Substitutions in a minibinder against a family 5 glycosyl hydrolase

The target is a glycosyl hydrolase family 5 protein, or possibly one domain of it, from unclassified Alphaproteobacteria.

Target sequence: MVTNGVTLQGLDKQTARVFIIDAAIGQSIEFGNLKIIVRHCEKAPLADRQESMAFLTITEEKSKGSPENLFAGWMFASSPALSALDHPIYDVWVKECKTIKSP

Starting binder: SEEEREIIDSLLEFASRRRGPARVVRTWRTEDGEAILIETADGRLFVAIVGAFLLMRRLAERLERSGDQALVEMGVAAKRQIRRLMRELFRQ

Predicted structure:
């Protein structure tokens, strides 16, 4: 089931703070100096529960120079270690694909 | 199932290329599906969740057949990611 929204979880390793990020598919998300876009999100059965699978891109914005691509690929909510972001300050993973209502 | 056996065979192939001959020594159920324990000839042990790889492969195949170029590219990326994840599983 393709969804129009997503919940991500972000970690700032310097402060040990965890952030819950709700967004629409295609929405540009800012987390620290990271720009995150979830381009596709869908749910499918896996064993006794629903798995959420999201395709997303993450770039690191810099004060000078071109943005750096940090991640482009799939993340799975039940298996965050399979596709963990490799960044010294921030971590990001998919919690759930979800349907959001339009105003 | 045949698809599950194909995933297991792929995992054993990647393990064997990296670590010498490999075999499944245990299976059990987890909340995320069936897990297998793979032993390589050098005595190392590796855990894989078969259902996750199968789900990712099914997703990739469906997206590649979608007729939408953006979805096709995401499907290609999923297949590439599967190969990378299997390879990384058996790295030191």
């Amino acid at each position: 089931m393709v969804t129009n929204g997503v919940t991500l979880q972000g970690l700032d390793k310097q402060t040990a703070r965890v952030f819950i990020i709700d967004a629409a598919i295609g929405q540009s998300i800012e987390f620290g100096n990271l720009k995150i876009i979830v381009r596709h999100c869908e749910k499918a059965p896996l064993a006794d529960r629903q798995e959420s699978m999201a395709f997303l891109t993450i770039t690191e914005e810099k004060s000078k120079g071109s943005p750096e691509n940090l991640f482009a690929g799939w993340m799975f909510a039940s298996s965050p270690a399979l596709s963990a972001l490799d960044h010294p300050i921030y971590d990001v993973w998919v919690k759930e694909c979800k349907t959001i209502k339009s105003p | 199932s045949e698809e599950e056996r194909e995933i297991i065979d792929s995992l054993l192939e990647f393990a064997s290329r990296r670590r010498g001959p490999a075999r499944v020594v245990r299976t059990w159920r987890t909340e995320d599906g069936e897990a297998i324990l793979i032993e390589t000839a050098d005595g190392r042990l590796f855990v894989a969740i078969v259902g996750a790889f199968l789900l990712m492969r099914r997703l990739a195949e469906r997206l590649e057949r979608s007729g939408d170029q953006a979805l096709v590219e995401m499907g290609v990326a999923a297949k590439r990611q599967i190969r990378r994840l299997m390879r990384e599983l058996f790295r030191q």

All structures are computed models, and the effects on binding are estimates that no experiment has tested.

Step 1. The starting binder, which is the first working design, receives M to S at position 74, A to F at 78 and Q to L at 81. All three original residues lie on helix 3 against target W74, and the methionine also reaches target R39, H40 and F55. The variant ranks far worse. It cannot be placed reliably on the target, and the loss cannot be assigned to any one substitution.

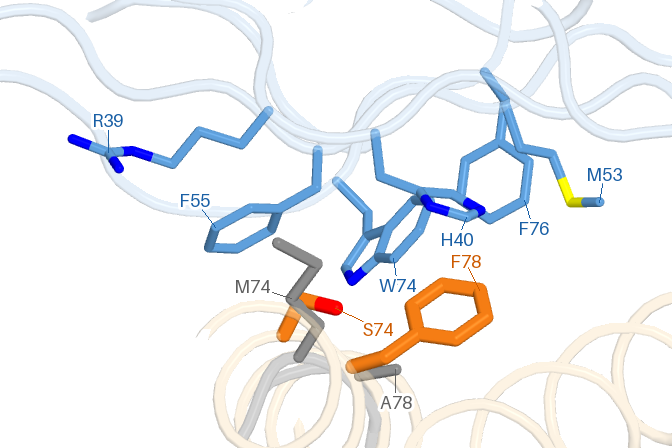
M to S at 74 and A to F at 78 (old side chains gray, new orange) near target R39, H40, F55 and W74 (blue). Throughout, dashed lines are the polar contacts of just the one model drawn; the discussion ignores those that don't recur across predictions.

Step 2. A to Y at position 78 replaces only the alanine that rests against target W74. Predicted binding is greatly reduced, and the model finds no dependable binding arrangement. The helix probably runs too close to the tryptophan to admit an aromatic ring.

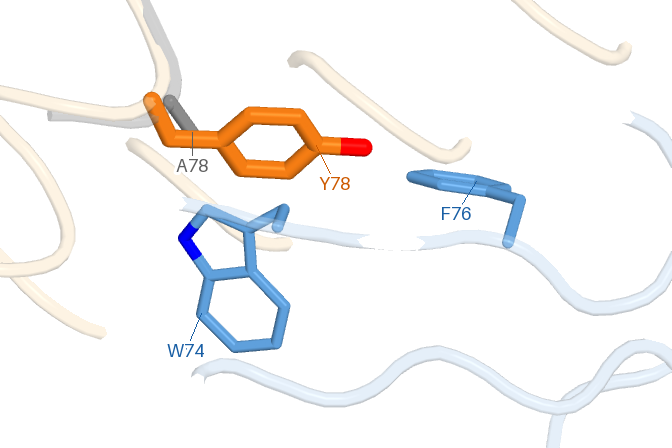
A to Y at 78 beside target W74 and F76.

Step 3. M to S at position 74 is made alone, replacing the side chain that spans target R39, H40, F55 and W74. This variant scores far below the working design. Serine keeps the contact and backbone hydrogen bond with W74 but loses the others, although binder A77 now meets F55. The long, flexible methionine appears to cover a surface that a short polar residue cannot.

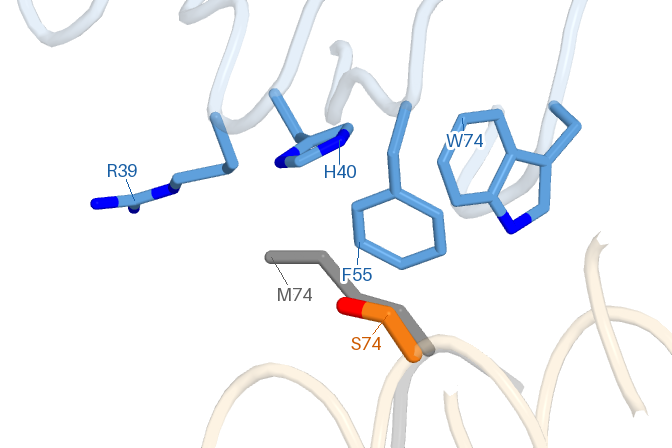
M to S at 74 with target R39, H40, F55 and W74.

Step 4. E to R at position 31 and G to K at 33, both in a loop, accompany L to F at 59 on helix 2. The glutamate forms a salt bridge with target R49, the glycine grazes target A47, and the leucine contacts target M53 and W74. The result is a poorer predicted binder. The lysine reaches target L46 and the phenylalanine adds target E42, but the arginine puts a positive charge near R49. Repulsion may contribute, though its effect is not isolated.

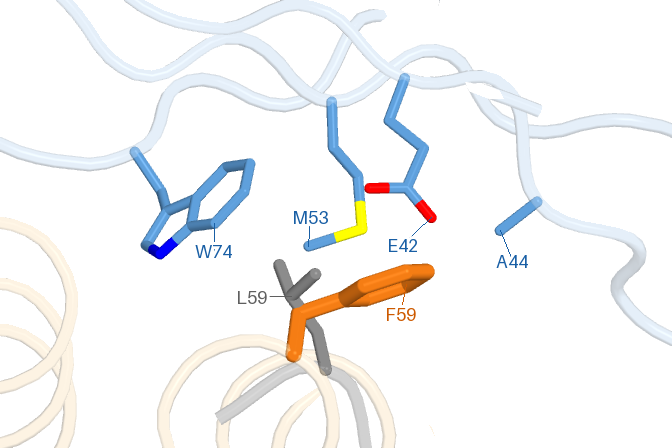
L to F at 59 among target E42, A44, M53 and W74.

Step 5. E to R at position 31 is combined with R to F at 62 and L to I at 63, both on helix 2. Binder E31 and R62 pair with target R49 and E42, respectively, while binder L63 touches target W74. The combination ranks worse. The phenylalanine lies against target E42, A44, L46 and M53, and the isoleucine retains W74, but the binder shifts and loses the salt bridges from positions 31, 32 and 62. The added nonpolar contact may not repay those losses.

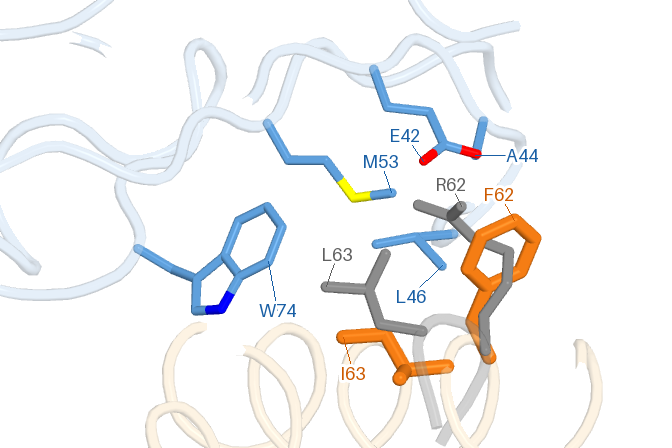
R to F at 62 and L to I at 63 near target E42, M53 and W74, with the old binder overlaid on the new pose.

Step 6. A to Y at position 52 enlarges a helix 2 residue that only brushes target L46 and S79. Predicted binding is improved, and the variant becomes the working design. Tyrosine nestles against target L46, F76, S79 and L82 and hydrogen-bonds to S78, which suggests that it fills vacant space suited to a ring with a polar tip. Elsewhere, binder A77 gains contact with target F55 and binder A78 loses target W74.

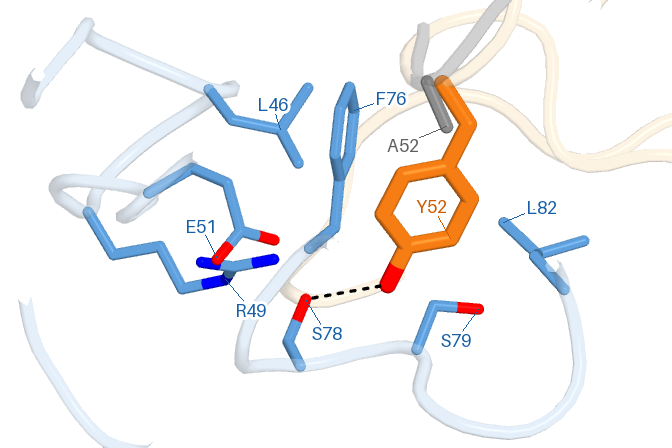
A to Y at 52 with target L46, F76, S78, S79 and L82.

Step 7. L to V at position 59 shortens the side chain lying on target M53 and W74. Predicted binding is essentially unchanged, so leucine stays. Valine contacts target E42 and M53, and neighboring packing rearranges with both gains and losses. The position seems to tolerate a smaller aliphatic residue.

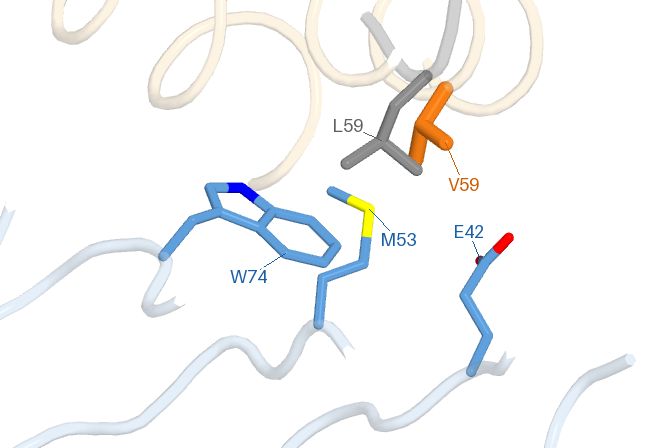
L to V at 59 beside target E42, M53 and W74.

Step 8. D to Y at position 32 replaces a loop aspartate paired with target R49. The variant ranks about level with the working design and is not retained. Tyrosine leans on target R49 and S78, while binder E31 takes up a salt bridge to R49, which may offset the lost charge pair.

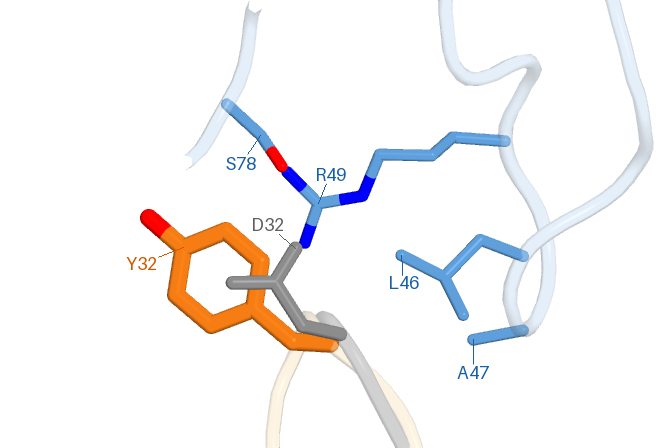
D to Y at 32 near target L46, A47, R49 and S78.

Step 9. F to A at position 14 trims a helix 1 residue with no persistent target contact. Expected affinity hardly moves, and phenylalanine is kept. Alanine does not engage the target either, consistent with a position outside the interface.

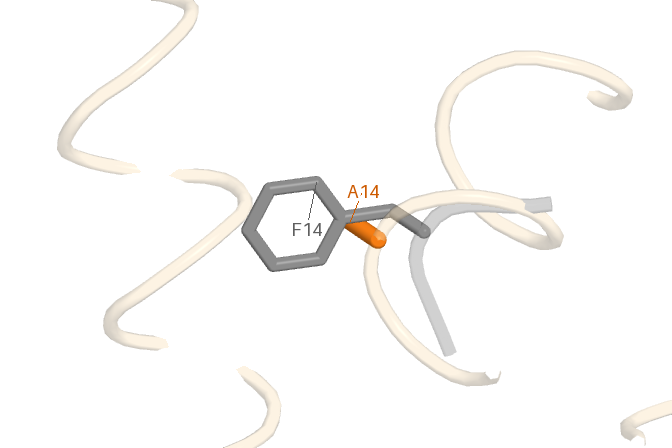
F to A at 14, with no target residue near enough to draw.

Step 10. The substitutions are D to N at position 32, M to V at 74 and A to E at 77. On the target, the aspartate pairs with R49, the methionine covers R39, H40, F55 and W74, and the alanine touches F55. Together the changes are expected to reduce affinity. Asparagine makes a hydrogen bond in place of the salt bridge, glutamate keeps F55, and valine falls short of R39 and H40. That lost reach echoes step 3, but the other substitutions may share responsibility.

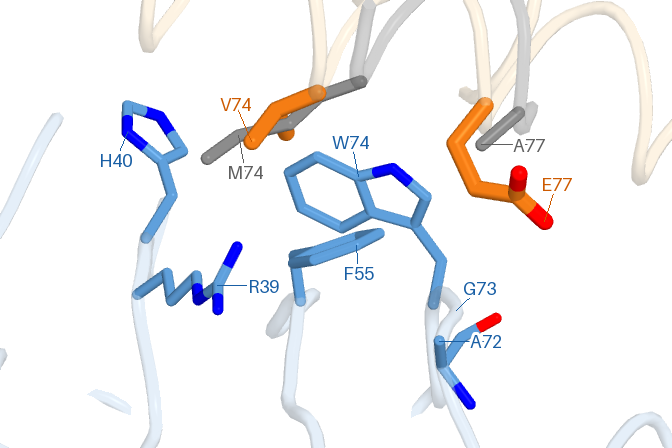
M to V at 74 and A to E at 77 with target R39, H40, F55 and W74.

Step 11. Q to E at position 81 alters a residue that contacts target G73 and W74 and hydrogen-bonds to the W74 backbone. The two designs score about equally, and glutamine remains. Glutamate, which lacks the amide donor, bonds to target S83 instead, and binder R84 bonds to the backbone of target L82. These new interactions may balance those given up.

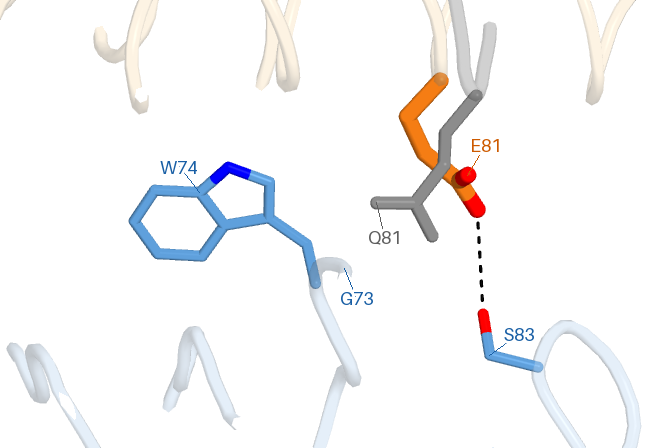
Q to E at 81 beside target G73, W74 and S83.

Step 12. I to K at position 49 changes a strand 3 residue that has no stable contact with the target. The variant scores above the working design and replaces it. Lysine only skims target S79, so its own contacts do not explain the gain. The effect may be indirect: binder Y52 moves its hydrogen bond from target S78 to E51, and binder D32 gains contact with target L46.

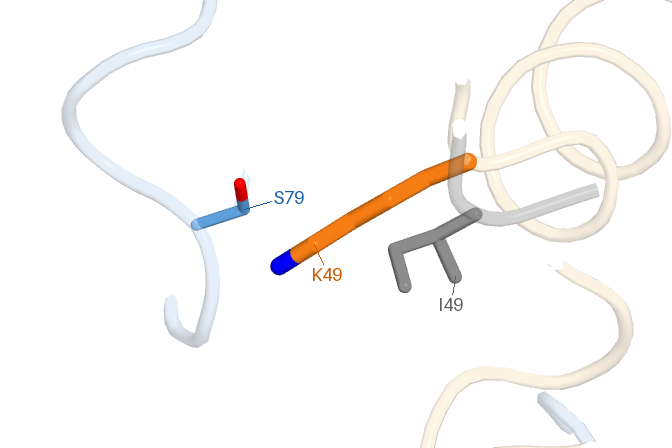
I to K at 49 near target S79.

Step 13. D to Y at position 32 is repeated with binder K49 present, where the aspartate touches target L46 as well as pairing with target R49. This time predicted binding is reduced. Tyrosine contacts target L46, R49 and S78, and binder E31 again picks up a salt bridge, but binder Y52 loses a hydrogen bond to R49. That loss could account for the difference from step 8, suggesting that tolerance here depends on the surrounding network.

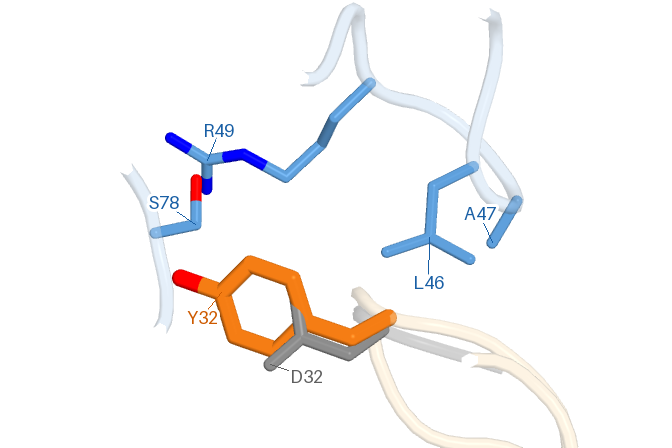
D to Y at 32 with target L46, A47, R49 and S78.

Step 14. A to G at position 78 removes a methyl group that touches target W74 in the working design. The ranking is much the same, and alanine is retained. Glycine makes only marginal contact, and binder M74 no longer packs against the tryptophan. Taken with step 2, this suggests that staying small matters more here than the methyl contact does.

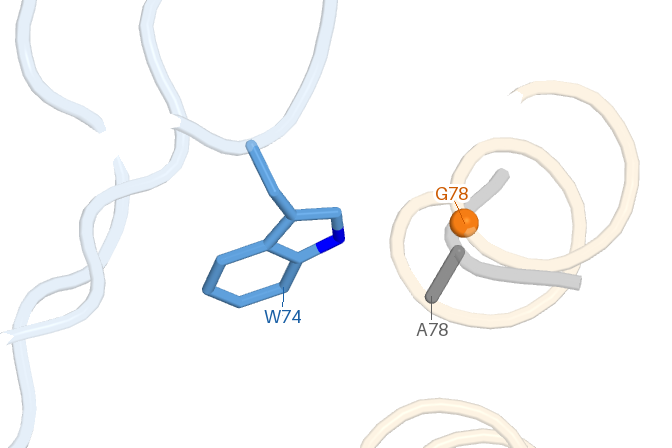
A to G at 78 beside target W74.

Step 15. E to P at position 31 replaces a glutamate that by now only grazes target L46, A47 and R49. Predicted binding is effectively unchanged, and the variant is set aside. Proline makes the same faint contacts, so the charge appears dispensable in this background.

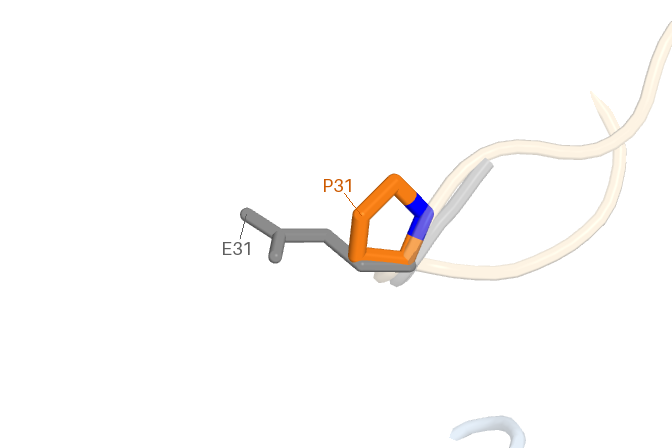
E to P at 31, with no target residue within drawing distance.

Step 16. E to P at position 31 is joined by M to L at 56 and L to V at 59, both on helix 2. The glutamate has only its faint contacts, the methionine rests on target F76, and the leucine meets target E42, M53 and W74. The variant is a better predicted binder, and all three substitutions are carried forward. Binder L56 spans target W74 and F76, V59 holds target M53 and W74, and the P31 backbone hydrogen-bonds to target R49. Binder Y52 trades its bonds to target R49 and E51 for one to S78. Since the substitutions at 31 and 59 are neutral alone, the latter in an earlier background, L56 is a plausible contributor, but the three may act jointly.

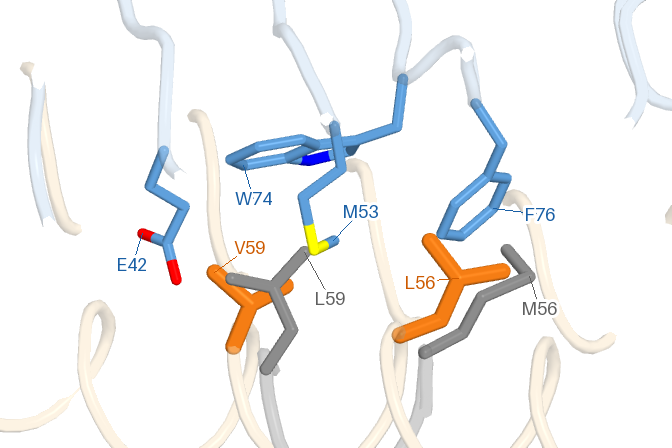
M to L at 56 and L to V at 59 among target E42, M53, W74 and F76.

Step 17. L to N at position 55 is made with R to F at 62 and Q to I at 81. On the target, the leucine covers L46, E51, M53 and F76, the arginine pairs with E42, and the glutamine bonds to the W74 backbone. Expected affinity is sharply reduced, and no trustworthy complex emerges. Placing an amide on a largely nonpolar patch while removing polar partners elsewhere is a likely cause, though the effects cannot be separated.

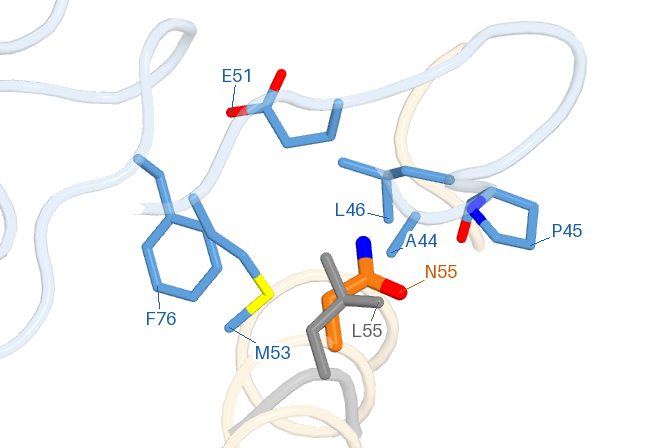
L to N at 55 near target L46, E51, M53 and F76, with the variant overlaid on the earlier design's pose.

Step 18. R to M at position 29, in strand 1, accompanies L to F at 71 and A to L at 77, on helix 3. The arginine has no lasting target contact, the leucine brushes target H40, and the alanine sits on target F55. The variant scores below the working design. The new residues add no partners, while binder P31 and D32 lose their bonds to target R49 and binder M74 loses target R39. The cost may therefore come from disturbing neighboring interactions.

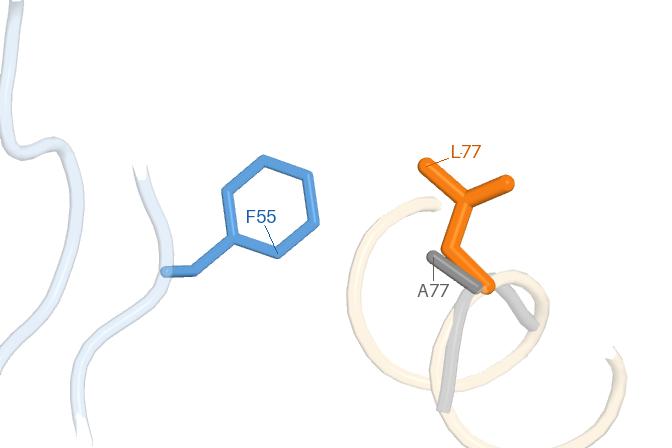
A to L at 77 beside target F55.

Step 19. L to M at position 85 exchanges the helix 3 residue that meets target L82. There is no appreciable change in predicted binding, and leucine stays. Methionine touches L82 only lightly, which suggests that close packing here contributes little.

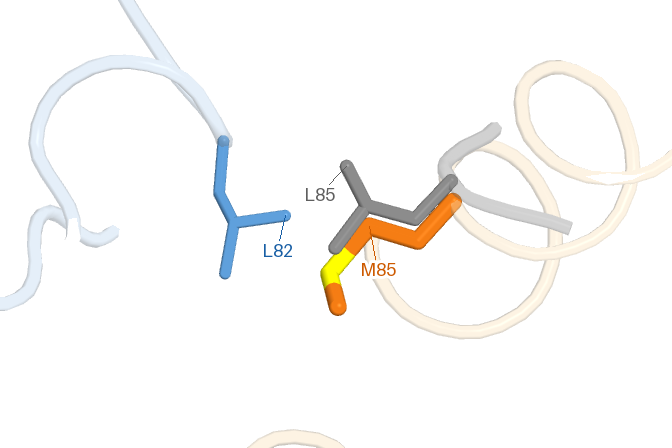
L to M at 85 beside target L82.

The best design overall comes from step 16 and ranks far better than the start, with a confidently predicted interface. It carries E to P at position 31, I to K at 49, A to Y at 52, M to L at 56 and L to V at 59.

Final binder: SEEEREIIDSLLEFASRRRGPARVVRTWRTPDGEAILIETADGRLFVAKVGYFLLLRRVAERLERSGDQALVEMGVAAKRQIRRLMRELFRQ

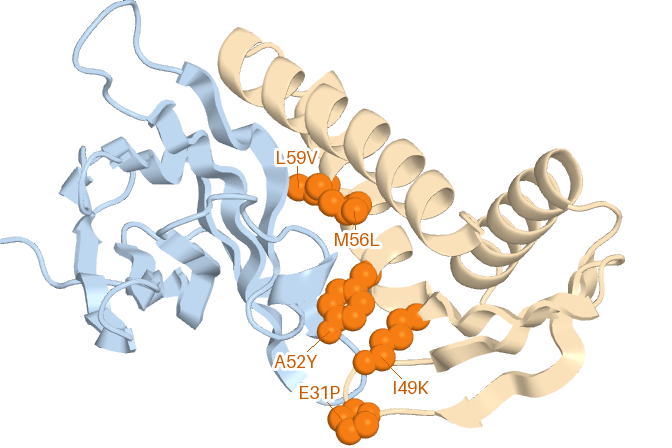
The final complex, with the target pale blue, the binder pale orange and side chains that differ from the start as orange spheres.

The predictions favor a binder whose helices 2 and 3 cover the nonpolar target surface around L46, M53, F55, W74, F76 and L82. On helix 2, they favor tyrosine at 52, for packing and hydrogen bonding, and aliphatic residues at 55, 56, 59 and 63. On helix 3, they favor the reach of methionine at 74 and a small residue at 78, while 81 accepts glutamine or glutamate and 85 leucine or methionine. Around this core, the best model pairs binder D32 with target R49 and binder R62 with target E42, and lysine is preferred at binder position 49 despite little direct contact.

The clearest choices to avoid, by these predictions, are a large aromatic residue at 78 and a short polar one at 74, along with tyrosine at 32 once binder K49 is present. Arginine at 31, asparagine at 55, phenylalanine at 62, larger residues at 77 and nonpolar ones at 81 also warrant caution, although each is seen only in combination with other substitutions.